Fitting a helical minibinder to staphylococcal Ebh

A protein surface built from helices poses a mixed chemical problem. Leucine and methionine side chains lie close to amides and charges, and a binder has to cover the greasy parts without stranding polar groups away from water. The target here is a helical segment of the extracellular matrix-binding protein Ebh from Staphylococcus aureus, and the binder is an 84-residue protein with three helices. All structures and outcomes come from computational assessment of the interface, with nothing measured in the lab.

Target sequence: MDANAINQIATQVTSTKNALDGTHNLTQAKQTATNAIDGATNLNKAQKDALKAQVTSAQRVANVTNIQQTANELNTAMGQLQHGIDDENTTKQTQNIVTLNKVRKLLMIKL

Starting binder: DDDDDEEILEELVEEFFKLKDQVIKTKKMIKKTKNPKVRALLKVGHKSWRSEFKEVFEEIKDIIGGKNEELLELIEEIYDETMN

The predicted pose of the binder on its target:
Amino acid sequence: MDANAINQIATQVTSTKNALDGTHNLTQAKQTATNAIDGATNLNKAQKDALKAQVTSAQRVANVTNIQQTANELNTAMGQLQHGIDDENTTKQTQNIVTLNKVRKLLMIKL
Amino acid sequence: DDDDDEEILEELVEEFFKLKDQVIKTKKMIKKTKNPKVRALLKVGHKSWRSEFKEVFEEIKDIIGGKNEELLELIEEIYDETMN
């Protein structure tokens, strides 16, 4: 085996290792993103399923990271909006409490 | 039995109001969100919450039946206002 054949084999081994490392990094990024999406308590199943489909289709770690960041930001925004509800929603929230109490009273009468 | 129906109805009414809030919240967020990827995820969530809200509403109607027209009318009014 001559020196050119040895160098070609060494180049092919290095290229194969780099490809395997990239595939492993992508798989790890996808698992991390999927776990974050599953833990996003303010998103519903349909949103989680759509985000997971994007993760599955992603070909690059950067794309997976961007999807995860979008999921986290949306989840945070959905949680924070509860505190930003305007005065009209506050009145409706009071009516909801009155309605729930009426339901409880009617249930105690056992209709 | 009747005690089981009472507990089920109370849980459904609580879920009804939680879903009402999510339908209203996501409708407002869709109007204000410019990022098309975020807005698409909001629309997916909104459609799913509307579907769940309808399902819970129908279950509440089935349990109430004809037993309390005042409660049924109140629940129907809230549902129609939220969905329209």

In the starting model, the binder's second helix meets the target around Asn44, Gln47 and Leu74, while its first and third helices close around target Val103, Leu106 and Leu107. Every mutation is in the binder, and each variant is compared with the parent sequence, meaning the best design so far.

The first variant combines Lys25→Phe, Gly45→Ser and Lys67→Arg. Lys25, on the first helix, lies against target Met78 and Leu81 and hydrogen-bonds to the Met78 backbone. Gly45, on the second, makes a backbone hydrogen bond to target Asn44, while the loop residue Lys67 has no lasting contact. The variant ranks far lower, with no reliable bound arrangement. Extra bulk at 25 or 45 could be responsible, but the effects cannot be separated.

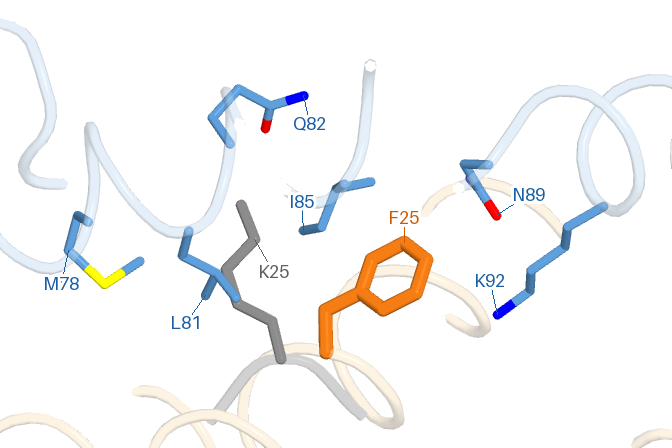
Lys25→Phe, with the old side chain gray, the new one orange, and target residues including Met78 and Leu81 blue. Throughout, dashed lines are the polar contacts of just the one model drawn; some don't hold up in repeat predictions, and the text doesn't count them.

Glu6→Ala and Leu71→Ile come next. Glu6, on the first helix, rests on target Leu107, and Leu71, on the third, rests on target Val103 and Leu106. This pair ranks lower. Ala6 only grazes target Leu111, Ile71 trades target Val103 for Leu107, and binder Glu81 loses its salt bridge to target Lys92. Either mutation may have shifted how the helices sit.

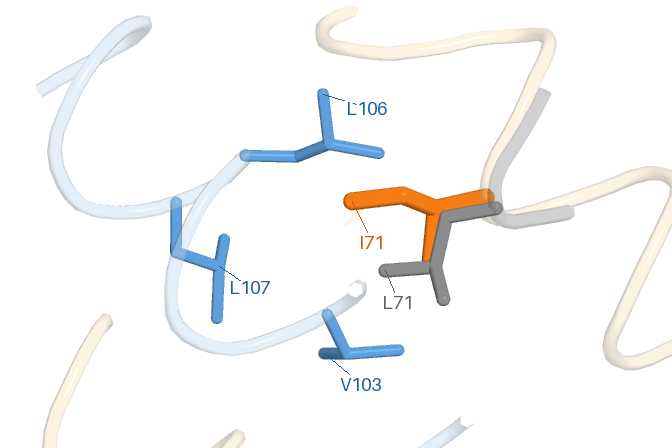
Leu71→Ile beside target Val103, Leu106 and Leu107.

Asn68→His alters a loop residue that touches target Leu106 and Leu111. The rank is essentially unchanged, so the parent sequence stays. His68 moves onto target Leu107, and binder Asp21 gains a hydrogen bond to target Asn96, but binder Leu71 leaves target Leu106 and the Glu81 salt bridge disappears. The gains and losses plausibly cancel.

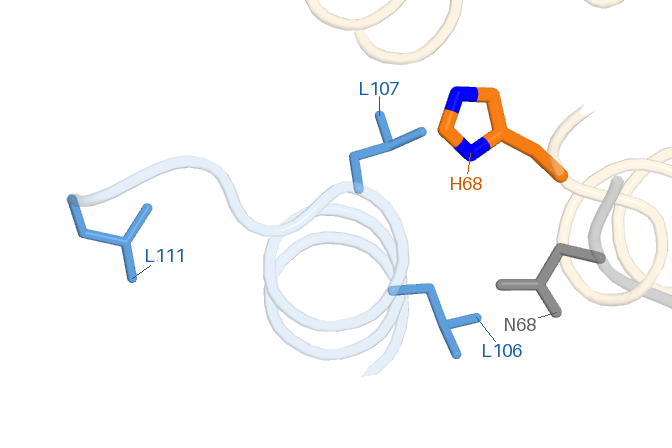
Asn68→His with target Leu106, Leu107 and Leu111.

Phe17→Leu is paired with Leu42→Met. Phe17, on the first helix, only brushes target Asn96 and Thr99, while Leu42, on the second, sits against target Leu74. The variant ranks higher and becomes the parent sequence. Leu17 settles against target Asn96, Thr99 and Leu100, and Met42 keeps the old contact. Binder Asp21 and Asn35 gain hydrogen bonds to target Asn96 and Glu73, respectively, although the Glu81 salt bridge is lost. Leucine may fit at 17 better than a rigid ring, but the methionine could also contribute.

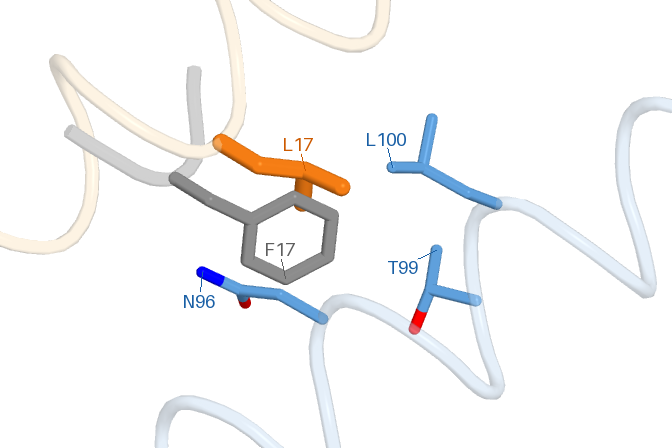
Phe17→Leu against target Asn96, Thr99 and Leu100.

Ile24→Glu changes a first-helix residue that hardly reaches target Lys92, and the accompanying Met42→Leu restores the original side chain on target Leu74. Together they rank lower. Glu24 forms a salt bridge with that lysine, and Leu42 holds the same partner, so the contacts do not explain the drop. Perhaps methionine fits better, or the ion pair fails to repay the cost of shedding water.

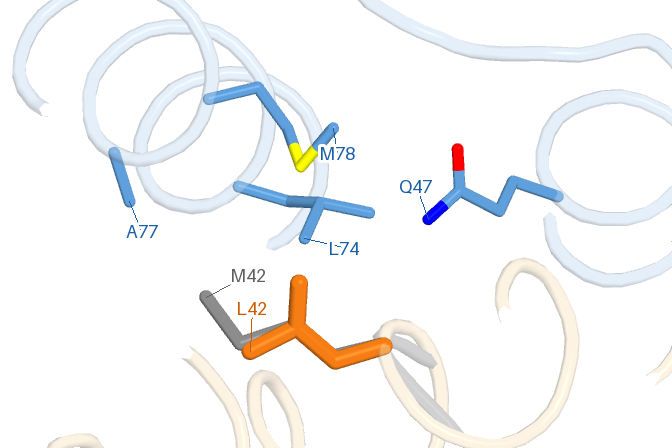
Met42→Leu near target Gln47, Leu74, Ala77 and Met78.

In the parent sequence, Lys25 leans on target Leu81 and Met42 on target Leu74. With Lys25→Glu and Met42→Pro, the design ranks far lower and cannot be placed on the target with confidence. Proline is the natural suspect, because it lacks the backbone NH that a helix needs for its internal hydrogen bonds, though this pairing does not isolate it.

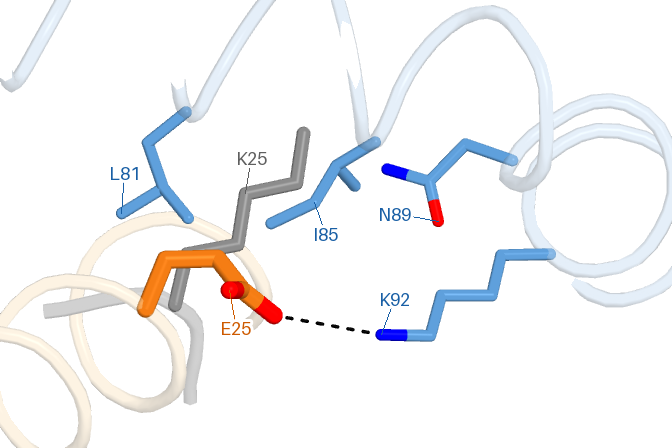
Lys25→Glu with target Leu81, Ile85, Asn89 and Lys92.

Another variant brings together Leu17→Ile, Asn35→Asp and Leu41→Lys. Leu17 covers target Asn96, Thr99 and Leu100, and the loop residue Asn35 hydrogen-bonds to target Glu73. Leu41, on the second helix, nestles against target Leu51 and Leu74, with its backbone bonded to target Gln47. The result ranks far lower, and no convincing complex emerges. Lysine would bring a charge among leucines, and aspartate would face a negative glutamate, so either could be costly.

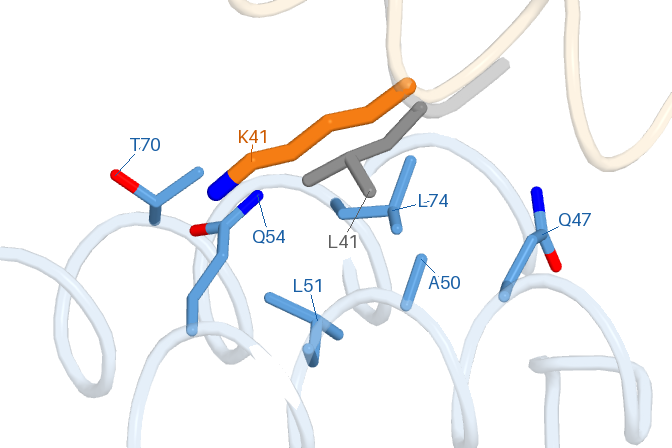
Leu41→Lys, overlaid on the parent sequence's pose, near target Gln47, Leu51 and Leu74.

Gly45→Leu, on its own, replaces the glycine whose backbone bonds to target Asn44. It ranks far lower, leaving the binder's position unresolved. Here the loss belongs to a single mutation. Leucine normally suits a helix, so the likely problem is space: having no side chain may let glycine bring the backbone close to the target.

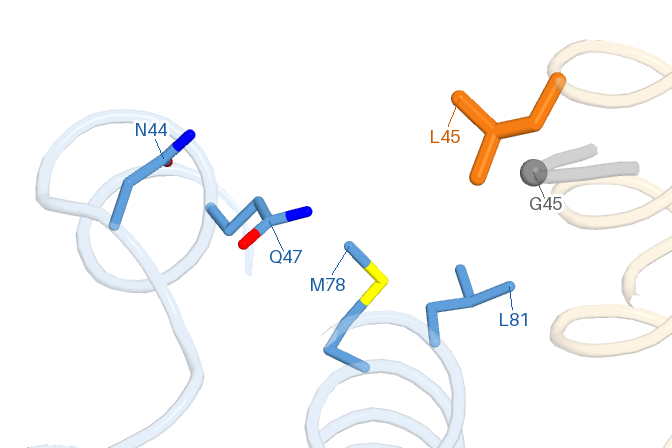
Gly45→Leu among target Asn44, Gln47, Met78 and Leu81.

Next are Glu14→Gly and Val38→Glu. Glu14, on the first helix, touches target Leu100 and forms a salt bridge with target Arg104. Val38, on the second, lies against target Glu73 and Leu74. This variant ranks lower. Gly14 scarcely reaches Leu100, Glu38 sits near the like charge of Glu73, and binder Asn35 loses its bond to that glutamate. Repulsion, the missing salt bridge and a more flexible helix may all contribute.

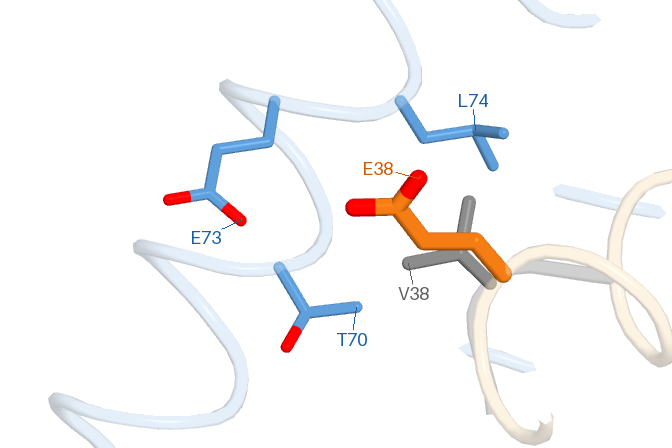
Val38→Glu beside target Thr70, Glu73 and Leu74.

Lys25→Tyr, Asn35→Ala and Trp49→Leu are tried together. Lys25 touches target Leu81, Asn35 bonds to target Glu73, and Trp49, on the second helix, spans target Asn44 and Met78. The combination ranks lower. Tyr25 spreads across target Leu81, Gly84, Ile85 and Glu88, but neither Ala35 nor Leu49 keeps a stable contact. Those losses probably outweigh anything the tyrosine adds.

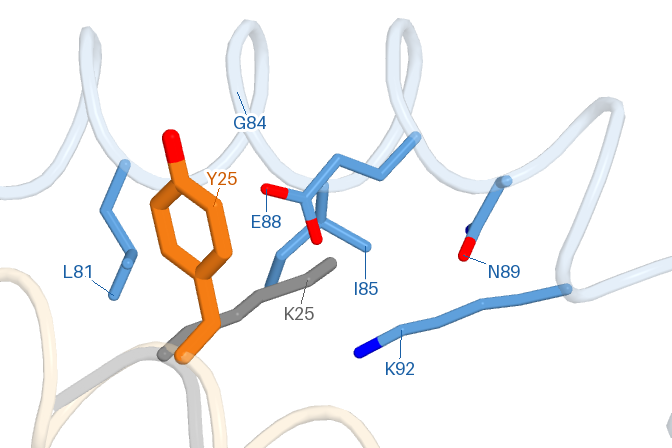
Lys25→Tyr with target residues including Leu81, Gly84, Ile85 and Glu88.

The next variant carries Glu10→Ser, Leu17→Ile and Leu74→Glu. Glu10, on the first helix, forms a salt bridge with target Arg104, Leu17 covers the patch around target Thr99, and the binder's own Leu74, on the third helix, rests on target Lys102. It ranks about level with the parent sequence and is not kept. Ile17 preserves leucine's contacts, and Glu74 gains a salt bridge to Lys102, while Ser10 gives up Arg104 and only skims target Leu107. One ion pair may be compensating for the other.

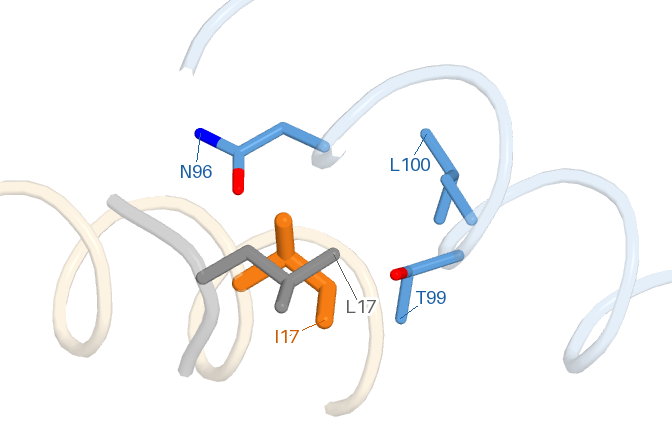
Leu17→Ile against target Asn96, Thr99 and Leu100.

Leu9→Ile reshapes a first-helix residue that makes only glancing contact with target Leu107. The mutation ranks higher and is carried forward. Ile9 now sits against that leucine, and binder Leu71 reaches it too. Since the two side chains are isomers, the benefit probably comes from shape, with the branch moved nearer the backbone.

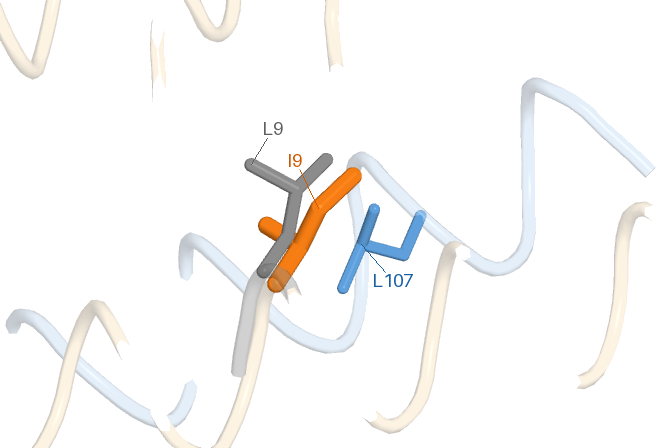
Leu9→Ile beside target Leu107.

Glu70→Phe and Leu71→Lys change neighbors on the third helix. Glu70 rests on target Leu106, and Leu71 covers target Val103, Leu106 and Leu107. The pair ranks lower. Phe70 makes little contact despite its size, Lys71 loses Val103, and binder Asn68 loses a hydrogen bond to the backbone of target Leu106. A charged tip likely suits this nonpolar patch poorly, though the ring may share the blame.

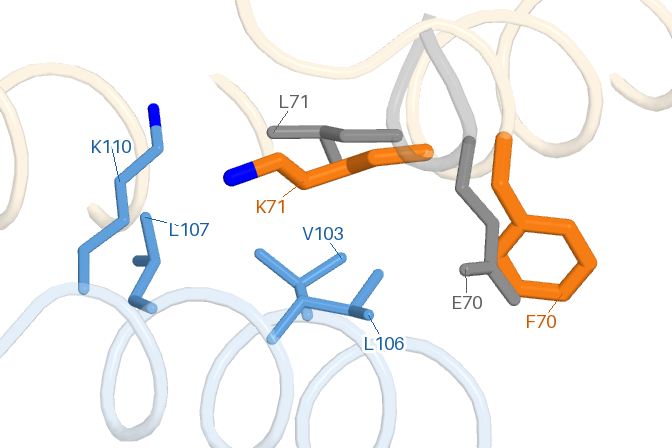
Leu71→Lys and Glu70→Phe with target Val103, Leu106, Leu107 and Lys110.

Glu10→Val and Gly45→Asn replace the salt-bridge partner of target Arg104 and the backbone partner of target Asn44. The variant ranks far lower, with no dependable model of the complex. Glu10 was replaced earlier without such a collapse, whereas serine, leucine and asparagine at 45 all accompany one. Crowding at 45 is the likelier cause.

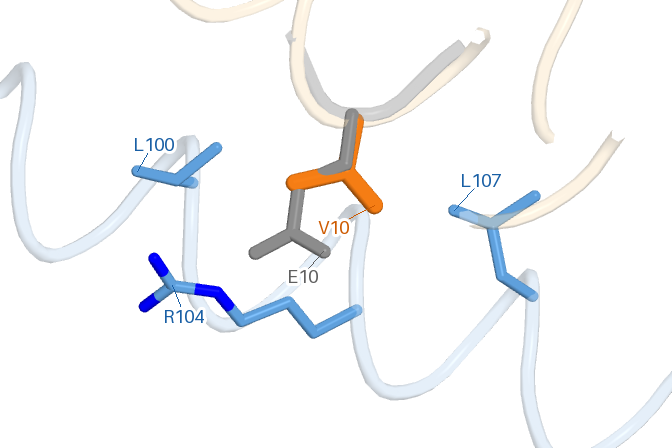
Glu10→Val, overlaid on the parent sequence's pose, near target Leu100, Arg104 and Leu107.

Glu6→Ala, Asp21→Ile and Gln22→Lys all fall on the first helix. Glu6 touches target Leu107 and Leu111, Asp21 hydrogen-bonds to target Asn96, and Gln22 grazes target Gln82. This set ranks higher, and all three enter the parent sequence. Ala6 keeps Leu107, Lys22 remains peripheral, and Ile21 lies against target Lys92 and Asn96. New hydrogen bonds link the binder's Leu17 backbone to target Asn96, and binder Lys25 to the target's Leu81 backbone. Isoleucine may help by covering the carbon portions of polar side chains, although it is not tested alone.

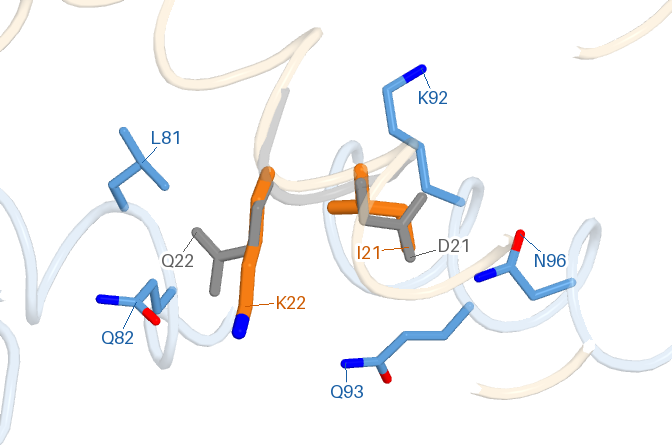
Asp21→Ile and Gln22→Lys with target residues including Gln82, Lys92 and Asn96.

Lys25→Glu is now paired with Leu71→Val. Lys25 touches and hydrogen-bonds to target Leu81 and Asn89, while Leu71 covers target Val103, Leu106 and Leu107. The variant ranks higher, and both mutations are kept. Glu25 lies against target Leu81 and Ile85, binder Ile21 also reaches Ile85, and the smaller Val71 retains leucine's partners. Better packing may offset the lost polar contacts, including a salt bridge between binder Lys28 and target Glu88. Glutamate is evidently tolerated at 25 here, which strengthens the case against proline in the earlier pairing.

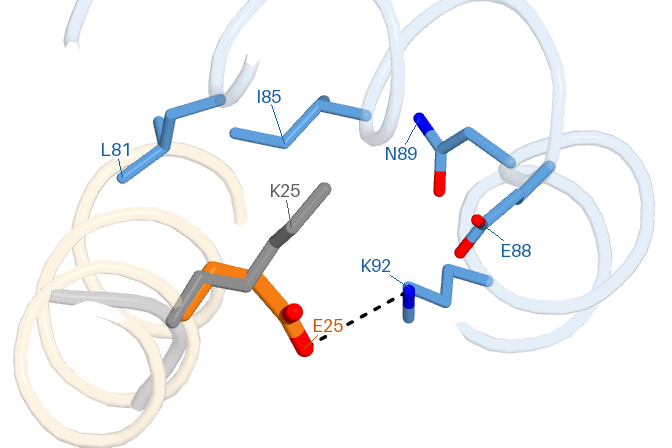
Lys25→Glu with target Leu81, Ile85, Glu88, Asn89 and Lys92.

That variant is the best overall, ranking far higher than the start with a confidently predicted interface. It carries Glu6→Ala, Leu9→Ile, Phe17→Leu, Asp21→Ile, Gln22→Lys, Lys25→Glu, Leu42→Met and Leu71→Val.

Final binder: DDDDDAEIIEELVEEFLKLKIKVIETKKMIKKTKNPKVRALMKVGHKSWRSEFKEVFEEIKDIIGGKNEEVLELIEEIYDETMN

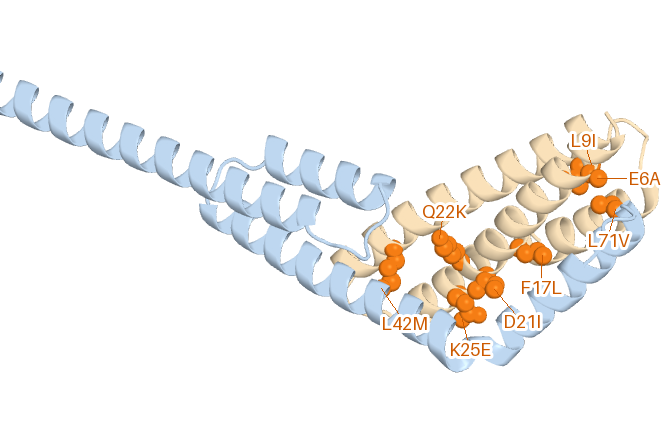
The final complex, with the target pale blue, the binder pale orange, and side chains that differ from the start as orange spheres.

Against this target, the predictions favor well-fitted aliphatic side chains along the first and third helices. Binder Ile9, Val13 and Val71 cover the patch formed by target Val103, Leu106 and Leu107, and Leu17 and Ile21 continue the contact from target Leu100 to Ile85. Of the retained mutations, only Ile9 shows its benefit in isolation. On the second helix, the models favor nonpolar Val38, Leu41 and Met42 around target Leu74, a large ring at 49 against target Met78, and above all glycine at 45.

The favored polar contacts include binder Asn35 with target Glu73 and binder Glu10 with target Arg104, although adding a salt bridge does not guarantee a higher rank. The predictions argue most directly against bulk at 45. With less certainty, because those mutations came in groups, they also disfavor proline at 42, lysine at 41 or 71, and negative charge at 35 or 38 facing target Glu73.